The binder covers a patch of its target where the ends of several strands meet two long loops. The target is a VOC family protein from Eubacteriales, and the binder is a 90-residue minibinder built from three helices. The complexes are modelled and the outcomes are predicted from those models; nothing here is measured, so whether any of these designs really binds is unknown.

Target sequence: MKQDSTIRGLAHIGVMTADMEASVAFYTNHLNFTCTHRQFLGETELAFLEVGNCIIELIARPDSSQVNQLKPGQVDHVALRVEDLDAEVERLEKDGITMFAPAKDAAIFAGGIRCVFFPGPSGERIELFQIN

Starting binder sequence: SLLEEIARRAVDEVIAEARRAAEEEGDPRAAEAARFLEENRERYVKALVQIAVWRGLGDVESKSEDERELLLSFLKDQARRDVVEELGSV

Co-folded model of the target and the binder:
């Protein structure tokens, strides 16, 4: 029997950019993407680009911190769309998977979102992403 | 456990790095990173332990001191990368 999971598919892939304007222009001019949403979240700028069923979240951060390990061009994370994030978190924690931090809410899109990150077996960043 | 102690050391060293950067460079992002790691210290420790075990690095008692230092460096890199991304993405 398949587990009762609300994970429904890919939400987006987060990609680091060194130059938001150049990246948005590249994807929209040459790869047929449309920028469907663009917003600051704190000091970070996010741009959501879409073509067909592909969603790229471009992430631009101030790159002046000695602590940061930013690598422009790198895929930062893979996000999976979920219908009930808190239920998925409970299920994953029962399986022994630890979230880096508690789930958080963010004021993006009209209804906001809820998300949480955890590591995969190779240290990849996996996100569960609930659009409210 | 010894693995947990190494992971805790990794988190604490990254916190110290961020505190120094905030104080010496006046970098508000480093101060925010330090606070975030402090607020989530035990979760980071557990997550780093889990990553180490998954990578087959959990048998710390059989490792040389040099191998343990490489593990420490690896775990610090994981924590540094994650905190920056946690604060800036969704």
């Amino acid at each position: 029997m398949k587990q009762d999971s609300t994970i429904r598919g890919l939400a987006h892939i987060g990609v680091m950019t060194a130059d938001m304007e150049a990246s948005v222009a590249f994807y929209t001019n040459h790869l047929n993407f449309t920028c469907t949403h663009r917003q600051f979240l704190g000091e970070t700028e996010l741009a959501f680009l879409e073509v067909g069923n592909c969603i790229i979240e471009l992430i631009a951060r101030p790159d002046s911190s000695q602590v940061n390990q930013l690598k422009p061009g790198q895929v930062d994370h893979v996000a999976l769309r979920v219908e009930d994030l808190d239920a998925e978190v409970e299920r994953l924690e029962k399986d022994g998977i630890t979230m880096f931090a508690p789930a958080k809410d963010a004021a993006i899109f009209a209804g906001g979102i809820r998300c949480v990150f955890f590591p995969g077996p190779s240290g990849e960043r996996i996100e569960l992403f609930q659009i409210n | 456990s010894l693995l947990e102690e190494i992971a805790r050391r990794a988190v604490d060293e990254v916190i110290a790095e961020a505190r120094r950067a905030a104080e010496e460079e006046g970098d508000p992002r480093a101060a925010e990173a330090a606070r975030f790691l402090e607020e989530n210290r035990e979760r980071y420790v557990k997550a780093l332990v889990q990553i180490a075990v998954w990578r087959g690095l959990g048998d710390v008692e059989s490792k040389s001191e040099d191998e343990r230092e490489l593990l420490l460096s690896f775990l610090k890199d994981q924590a540094r990368r994650d905190v920056v991304e946690e604060l800036g993405s969704v």

On the target, one loop runs from Arg61 to Val75 and another from Gly96 to Pro102. The second is largely nonpolar, with Phe100, Ala101 and Pro102 exposed. Nearby strands add charge: Asp76 is negative, while Lys104 and Arg125 are positive. In the starting design, the binder's helix 2 lies along the Gly96 to Pro102 loop and reaches Pro119 to Ser122. The end of helix 3 sits among Arg61, Asp76 and Arg125, and the binder's last residues, Ser89 and Val90, tuck in between strands. This design is the first template.

**Positions 40, 85 and 88**

What happens when the template takes Asn40→Leu in helix 2 plus Glu85→Ala + Gly88→Ser near the end of helix 3? This mutant is predicted to stabilize the complex, and it becomes the new template. Asn40 rests on target Ala101, and Leu40 reaches Pro102 as well. Glu85 pairs with target Arg61 but sits close to Asp76, a like charge; Ala85 keeps only packing against Arg125. Ser88 retains the backbone hydrogen bond to Thr44 and adds one to Arg61. Relief of the repulsion at Asp76 may contribute, though the three mutations are not separated.

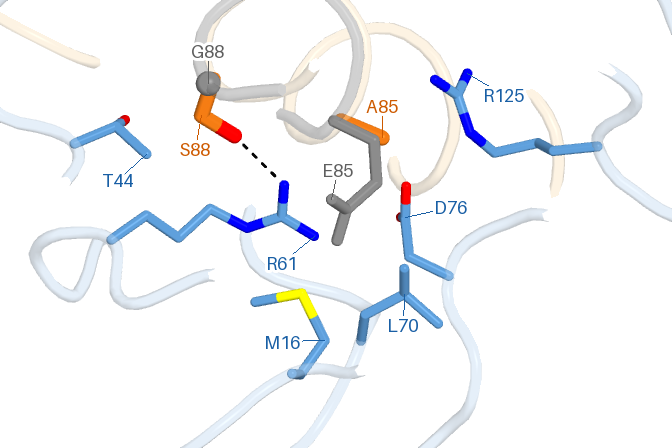
Glu85→Ala and Gly88→Ser, with the old side chains in gray, the new ones in orange and target residues including Arg61, Asp76 and Arg125 in blue. These views use one predicted model apiece and draw its polar contacts as dashes; the text counts only contacts that most of the models share.

**Positions 18 and 50**

Can the template accept Ala18→Glu in helix 1 together with Gln50→Tyr in helix 2? The pair is predicted to destabilize the complex strongly, so the template stays. Ala18 has only a light touch on target Val67. Gln50 does more, with its side chain hydrogen bonding to the backbone of Gly96 and Thr98. Neither new side chain is placed reliably in the model. Losing the Gln50 amide probably matters, but the contacts cannot settle it.

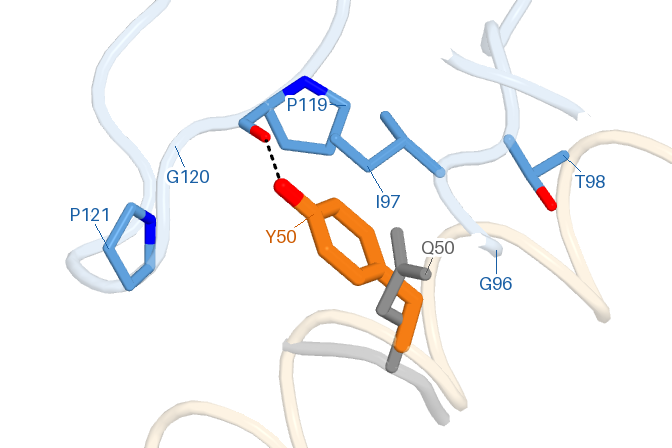
Gln50→Tyr beside target residues Gly96, Thr98 and Pro119.

**Positions 40 and 88**

How does the template respond to Leu40→Tyr + Ser88→Leu, which put a larger side chain at each position? The complex is predicted to be neither stabilized nor destabilized to any real extent, and the template is kept. Tyr40 still packs against target Ala101 and Pro102. Leu88 gives up the hydrogen bonds to Thr44 and Arg61 but continues to pack on Arg61. Elsewhere, Val84 and Ala85 pick up contact with Leu70, while Ile51 loses Phe100. These gains and losses may simply offset one another.

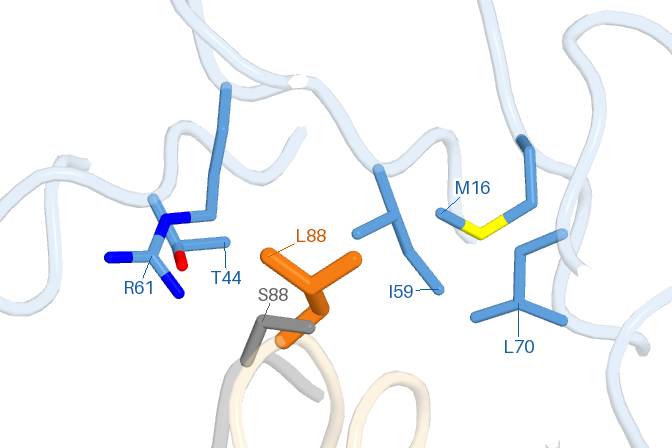
Ser88→Leu near target residues Thr44, Arg61 and Leu70.

**Positions 40, 54 and 78**

What if Leu40→Lys and Trp54→Tyr in helix 2 are joined by Gln78→Glu at the start of helix 3? This mutant is predicted to destabilize the complex by a wide margin, and the template does not change. Leu40 packs on target Ala101 and Pro102, and Trp54 covers Pro119, Gly120 and Pro121; Gln78 only grazes Gly123. None of the three replacements settles into a dependable position. A charged Lys is likely a poor match for the nonpolar Ala101 and Pro102, but the blame cannot be divided.

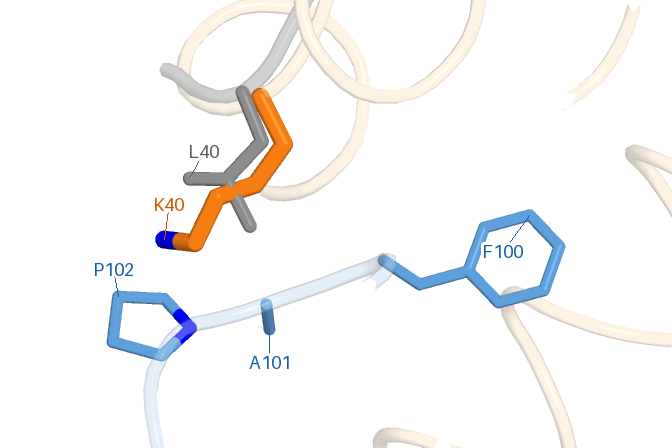
Leu40→Lys facing target residues Phe100, Ala101 and Pro102.

**Positions 47 and 51**

Does helix 2 of the template tolerate Ala47→Asn + Ile51→Val, one turn apart? The double mutant is predicted to stabilize the complex, and both mutations are carried forward. Ala47 packs on target Thr98 and Phe100; Asn47 keeps those contacts, adds Pro119, and hydrogen bonds through its side chain to the backbone of Thr98. Val51 stays on Pro119 and exchanges Phe100 for Gly123. The new polar contact at Thr98 plausibly helps, even though Gln50 loses its hydrogen bond to Gly96.

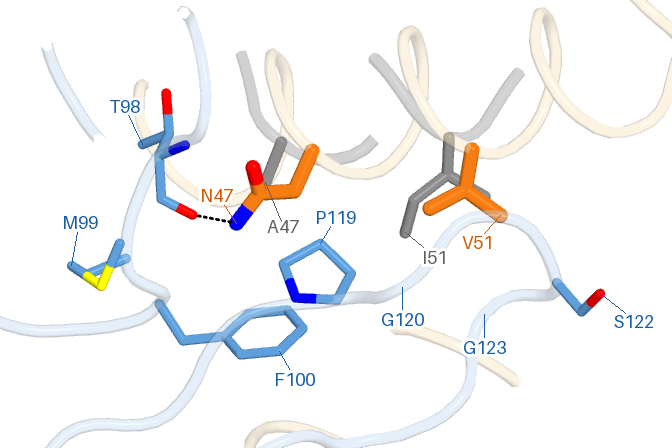
Ala47→Asn and Ile51→Val against target residues Thr98, Phe100, Pro119 and Gly123.

**Positions 46 and 85**

What follows from Lys46→Asp in helix 2 combined with Ala85→Leu in helix 3? A large loss is the forecast: the mutant is predicted to destabilize the complex strongly, leaving the template in place. Lys46 packs on target Thr98, whereas the shorter Asp46 hardly meets it. Leu85 actually gains contact, adding Asp76 to Arg125. However, Asn47 loses its hydrogen bond to the backbone of Thr98. Weaker contact around Thr98 is a possible cause, and a bulkier residue 85 is not cleared either.

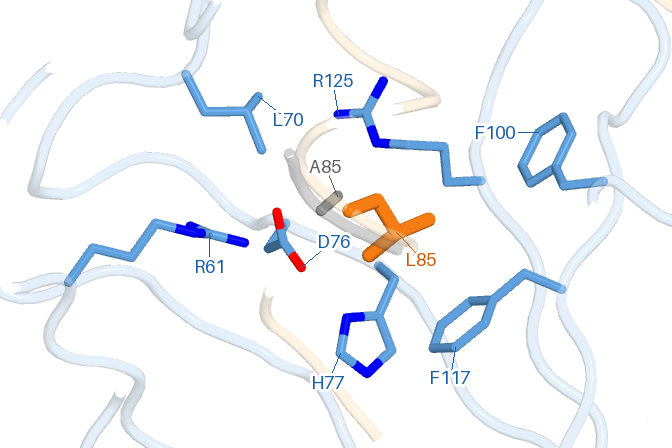
Ala85→Leu among target residues Arg61, Asp76 and Arg125.

**Positions 17, 18 and 21**

Can helix 1 of the template be changed at its edge by Glu17→Tyr + Ala18→Thr + Ala21→Gly? The triple mutant is predicted to destabilize the complex, though less severely than some others, and it is not adopted. All three positions have only slight contact with the target before and after: residues 17 and 21 near Gln66, residue 18 near Val67. The contacts therefore do not explain the result. Glycine does tend to loosen helices, so Gly21 may act within the binder itself.

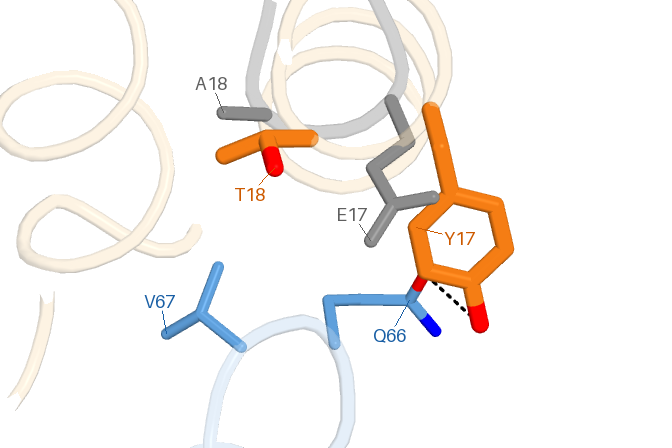
Glu17→Tyr and Ala18→Thr near target residues Gln66 and Val67.

**Positions 51 and 81**

How does the template fare with Val51→Arg in helix 2 and Arg81→Tyr in helix 3? The combination is predicted to destabilize the complex greatly, so the template remains. Val51 packs on target Pro119 and Gly123; Arg51 covers Phe100 and Pro119 instead. Tyr81 still packs on Leu70 and Arg125 but loses the side-chain hydrogen bond that Arg81 makes to the backbone of Gly123. Asp82 also loses its salt bridge with Arg125. The reduced polar contact around helix 3 may be part of the cause.

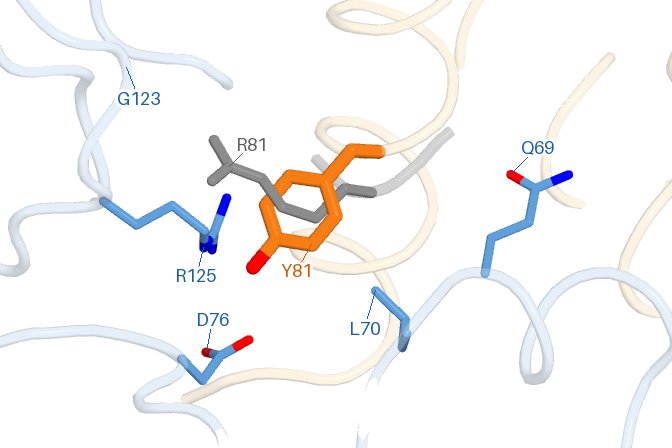
Arg81→Tyr beside target residues Leu70, Gly123 and Arg125.

**Positions 25 and 43**

Would aromatic residues serve the template at two charged positions, through Glu25→Tyr + Arg43→Trp? They are predicted to destabilize the complex strongly, and the template is unchanged. Glu25 lies at the fringe, lightly touching target Ser65 and Gln66. Arg43 is more engaged: it packs on Thr98, Ala101 and Pro102, and its side chain hydrogen bonds to the backbone of Met99. Neither replacement has a trustworthy position. Trp cannot supply the positive charge of Arg43, which may be one reason.

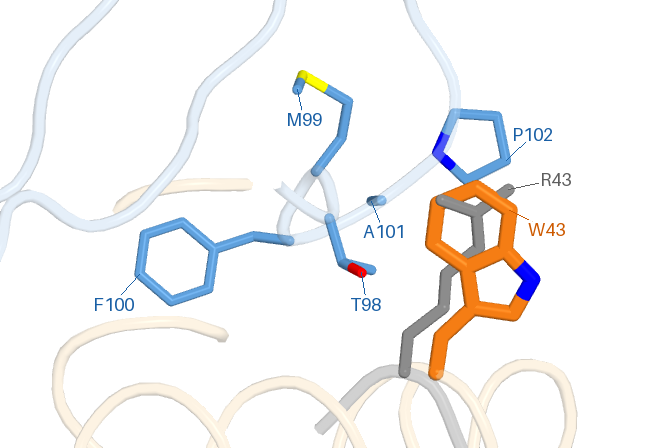
Arg43→Trp against target residues Thr98, Met99, Ala101 and Pro102.

**Positions 88 and 90**

What do Ser88→Asp and Val90→Leu do at the binder's end? Together they are predicted to destabilize the complex by a large amount, and the template holds. At first sight the contacts look richer. Asp88 forms a salt bridge with target Arg61 and a hydrogen bond with Thr44. Leu90 packs on Leu41, Leu46, Ala106 and Ile108, where Val90 packs on Cys115. Its greater size might disturb the fit, but the listed contacts do not account for so large a drop.

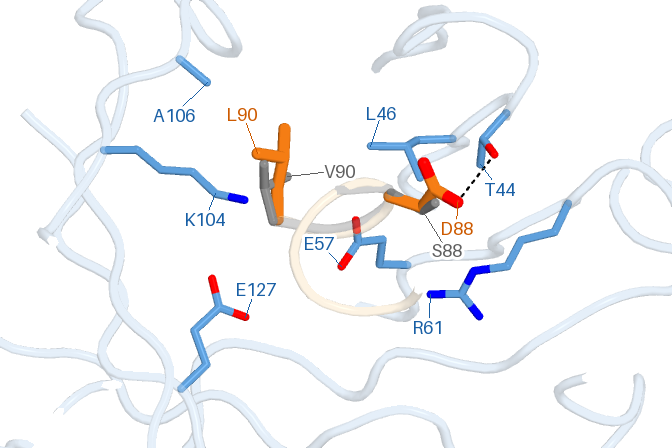
Val90→Leu and Ser88→Asp near target residues Thr44, Leu46, Arg61 and Ala106.

**Positions 51 and 85**

Do Val51→His and Ala85→Asp suit the template? This pair is predicted to destabilize the complex severely, and neither mutation is kept. Val51 packs on target Pro119 and Gly123, and Ala85 packs on Arg125. The model gives no reliable placement for His51 or Asp85. Asp85 restores a negative charge in the neighborhood of target Asp76, so repulsion is a reasonable suspicion, but His51 changes at the same time.

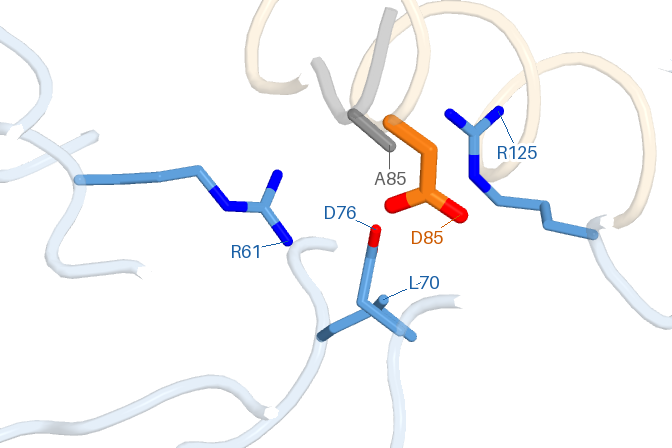
Ala85→Asp among target residues Arg61, Asp76 and Arg125.

**Positions 43 and 86**

What becomes of the template when Arg43→Tyr in helix 2 meets Glu86→Gln in helix 3? A strong effect is expected: the mutant is predicted to destabilize the complex heavily, and the template carries on. Arg43 packs along Thr98, Ala101 and Pro102 of the target and hydrogen bonds to the backbone of Met99. Glu86 packs on Ala101 and forms a salt bridge with Lys104. Both replacements are neutral and poorly resolved, and the loss of two well-matched charges could explain much of the result.

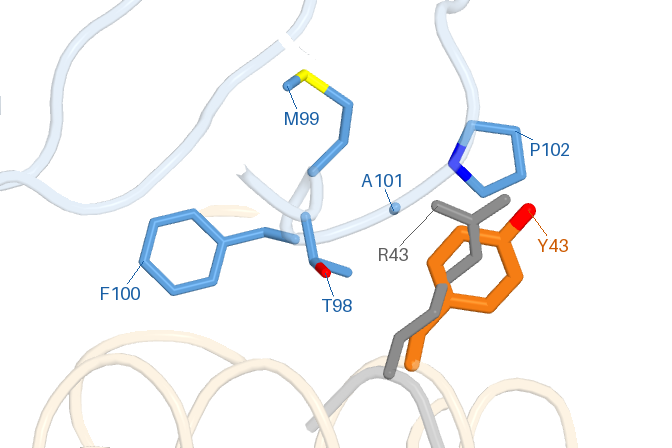
Arg43→Tyr beside target residues Thr98, Met99, Ala101 and Pro102.

**Positions 44, 55 and 85**

How does the template take Tyr44→Ala + Arg55→Lys in helix 2 with Ala85→Asp in helix 3? The triple mutant is predicted to destabilize the complex strongly, so nothing is carried forward. Tyr44 packs on target Phe100, Arg55 on Ser122, and Ala85 on Arg125. No new side chain is positioned with confidence. Ala44 is too small to replace much of the Tyr44 surface, and Asp85 again brings negative charge toward Asp76; either may contribute.

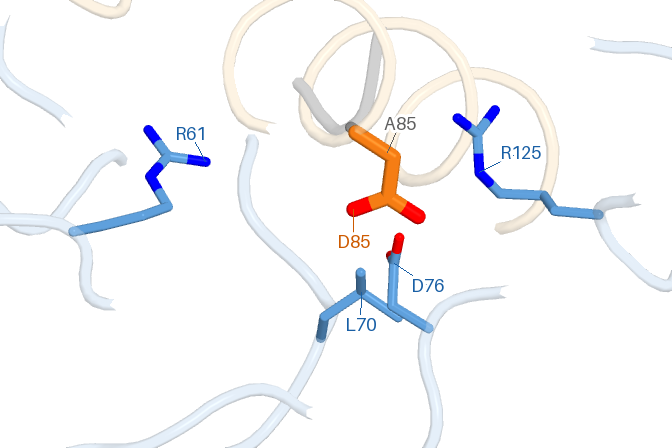
Ala85→Asp, here from the triple mutant, near target residues Asp76 and Arg125.

**Positions 44 and 85**

What if the template receives Tyr44→Gln and Ala85→Gly? This mutant is predicted to stabilize the complex by a large margin, and it becomes the template. Tyr44 packs on target Phe100; Gln44 instead uses its side chain to hydrogen bond to the backbone of that residue. Gly85 gives up Ala85's packing on Arg125 for a backbone hydrogen bond to it. Glu17 and Ala18 now pack on Val67. New polar contact probably outweighs the lost packing, but the two mutations are not tested apart.

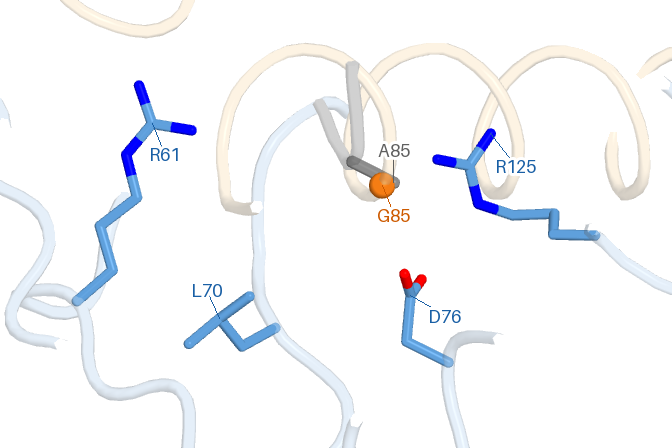
Ala85→Gly among target residues Arg61, Asp76 and Arg125.

**Positions 36 and 81**

Can the template exchange two side chains for smaller ones, Phe36→Leu + Arg81→His? The mutant is predicted to destabilize the complex, a plain loss, and the template is retained. Phe36 packs on target Ala101, a contact Leu36 does not hold. Arg81 hydrogen bonds to the backbone of Asp76 and Gly123; His81 keeps only the packing on Arg125. Asp27 and Arg29 also lose contacts in the Ser65 to Asn68 loop. The shorter reach of His81 is a likely factor.

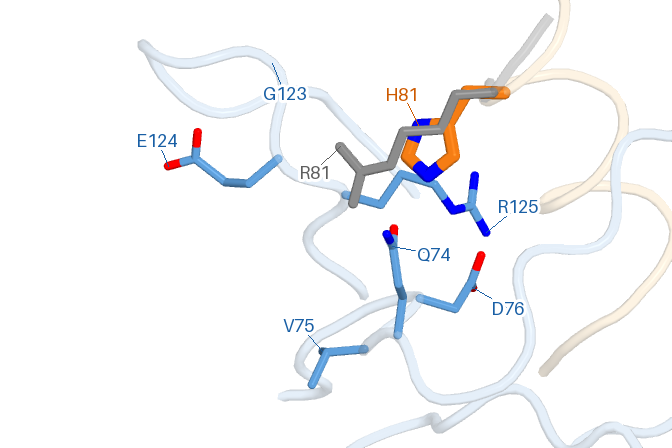
Arg81→His beside target residues Asp76, Gly123 and Arg125.

**Positions 33 and 82**

What does the template do with Ala33→Glu in helix 2 and Asp82→Met in helix 3? It is predicted to lose heavily, as the pair destabilizes the complex, and the template stands. Ala33 packs on target Asn68, while Glu33 shifts to Val67. Met82 packs on Phe100 and Arg125 but lacks the backbone hydrogen bond that Asp82 makes to Arg125. Asp27 also loses its hydrogen bonds to Ser64 and Ser65. Removing a negative charge beside Arg125 may hurt, despite the added packing.

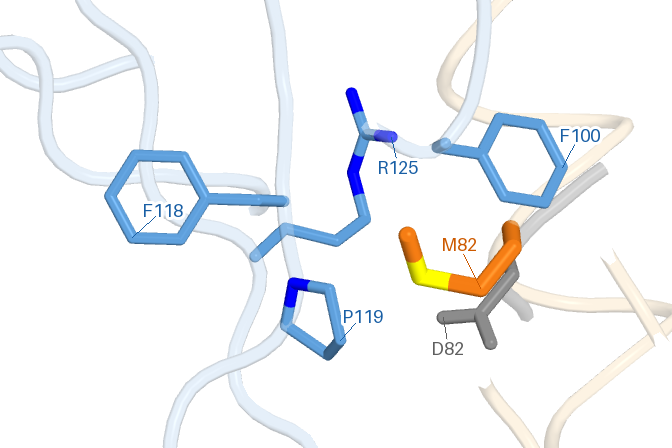
Asp82→Met near target residues Phe100 and Arg125.

**Positions 44, 81 and 86**

Does the template gain or lose from more nonpolar surface, with Gln44→Val + Arg81→Trp + Glu86→Ile? It loses: the mutant is predicted to destabilize the complex strongly, and the template is kept. Val44 has no steady contact in place of Gln44's hydrogen bond to the backbone of Phe100. Trp81 packs on Met16, Asp76 and Arg125 and still bonds to the backbone of Gly123, but not to that of Asp76. Ile86 packs on Phe100 and drops the backbone hydrogen bond to Lys104. Lost polar contacts are the likeliest common thread.

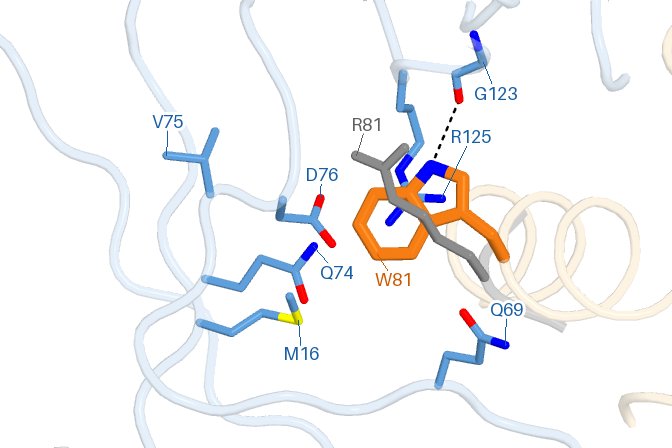
Arg81→Trp among target residues Met16, Asp76, Gly123 and Arg125.

**What this target wants from a binder**

The best design overall is the mutant that introduces Gln44 and Gly85. It is predicted to be far more stable in complex than the starting design, from which it differs at positions 40, 44, 47, 51, 85 and 88.

Final binder sequence: SLLEEIARRAVDEVIAEARRAAEEEGDPRAAEAARFLEELRERQVKNLVQVAVWRGLGDVESKSEDERELLLSFLKDQARRDVVGELSSV

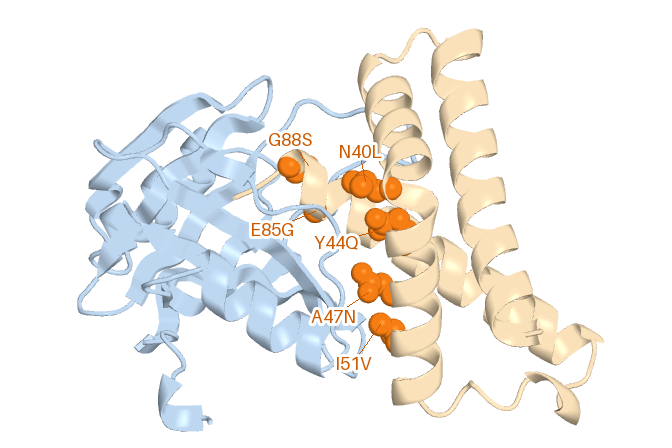
The whole final complex, with the target in pale blue, the binder in pale orange, and the side chains that differ from the start as orange spheres.

The predictions favor a helix 2 that combines nonpolar packing with side chains able to hydrogen bond to the target's backbone. Leu40 suits Ala101 and Pro102; Tyr40 appears tolerable, while Lys40 occurs only in a losing mutant. Gln44 and Asn47 reach the backbone of Phe100 and Thr98. Arg43 looks worth keeping, since both mutants with an aromatic there lose badly, and Val51 fares better than Arg or His.

On helix 3, position 85 favors a small, neutral residue: Ala and then Gly appear in improved designs, while Asp and Leu appear only in poor ones. Arg81 seems valuable for its bonds to the backbone of Asp76 and Gly123, as Tyr, His and Trp all accompany losses. Asp82 and Glu86 are best left beside Arg125 and Lys104, and Ser88 and Val90 at the tail.

The main things to avoid are negative charge near Asp76, and packing bought at the price of polar contacts. Most mutations were tested in company, so these remain leanings rather than rules for single positions.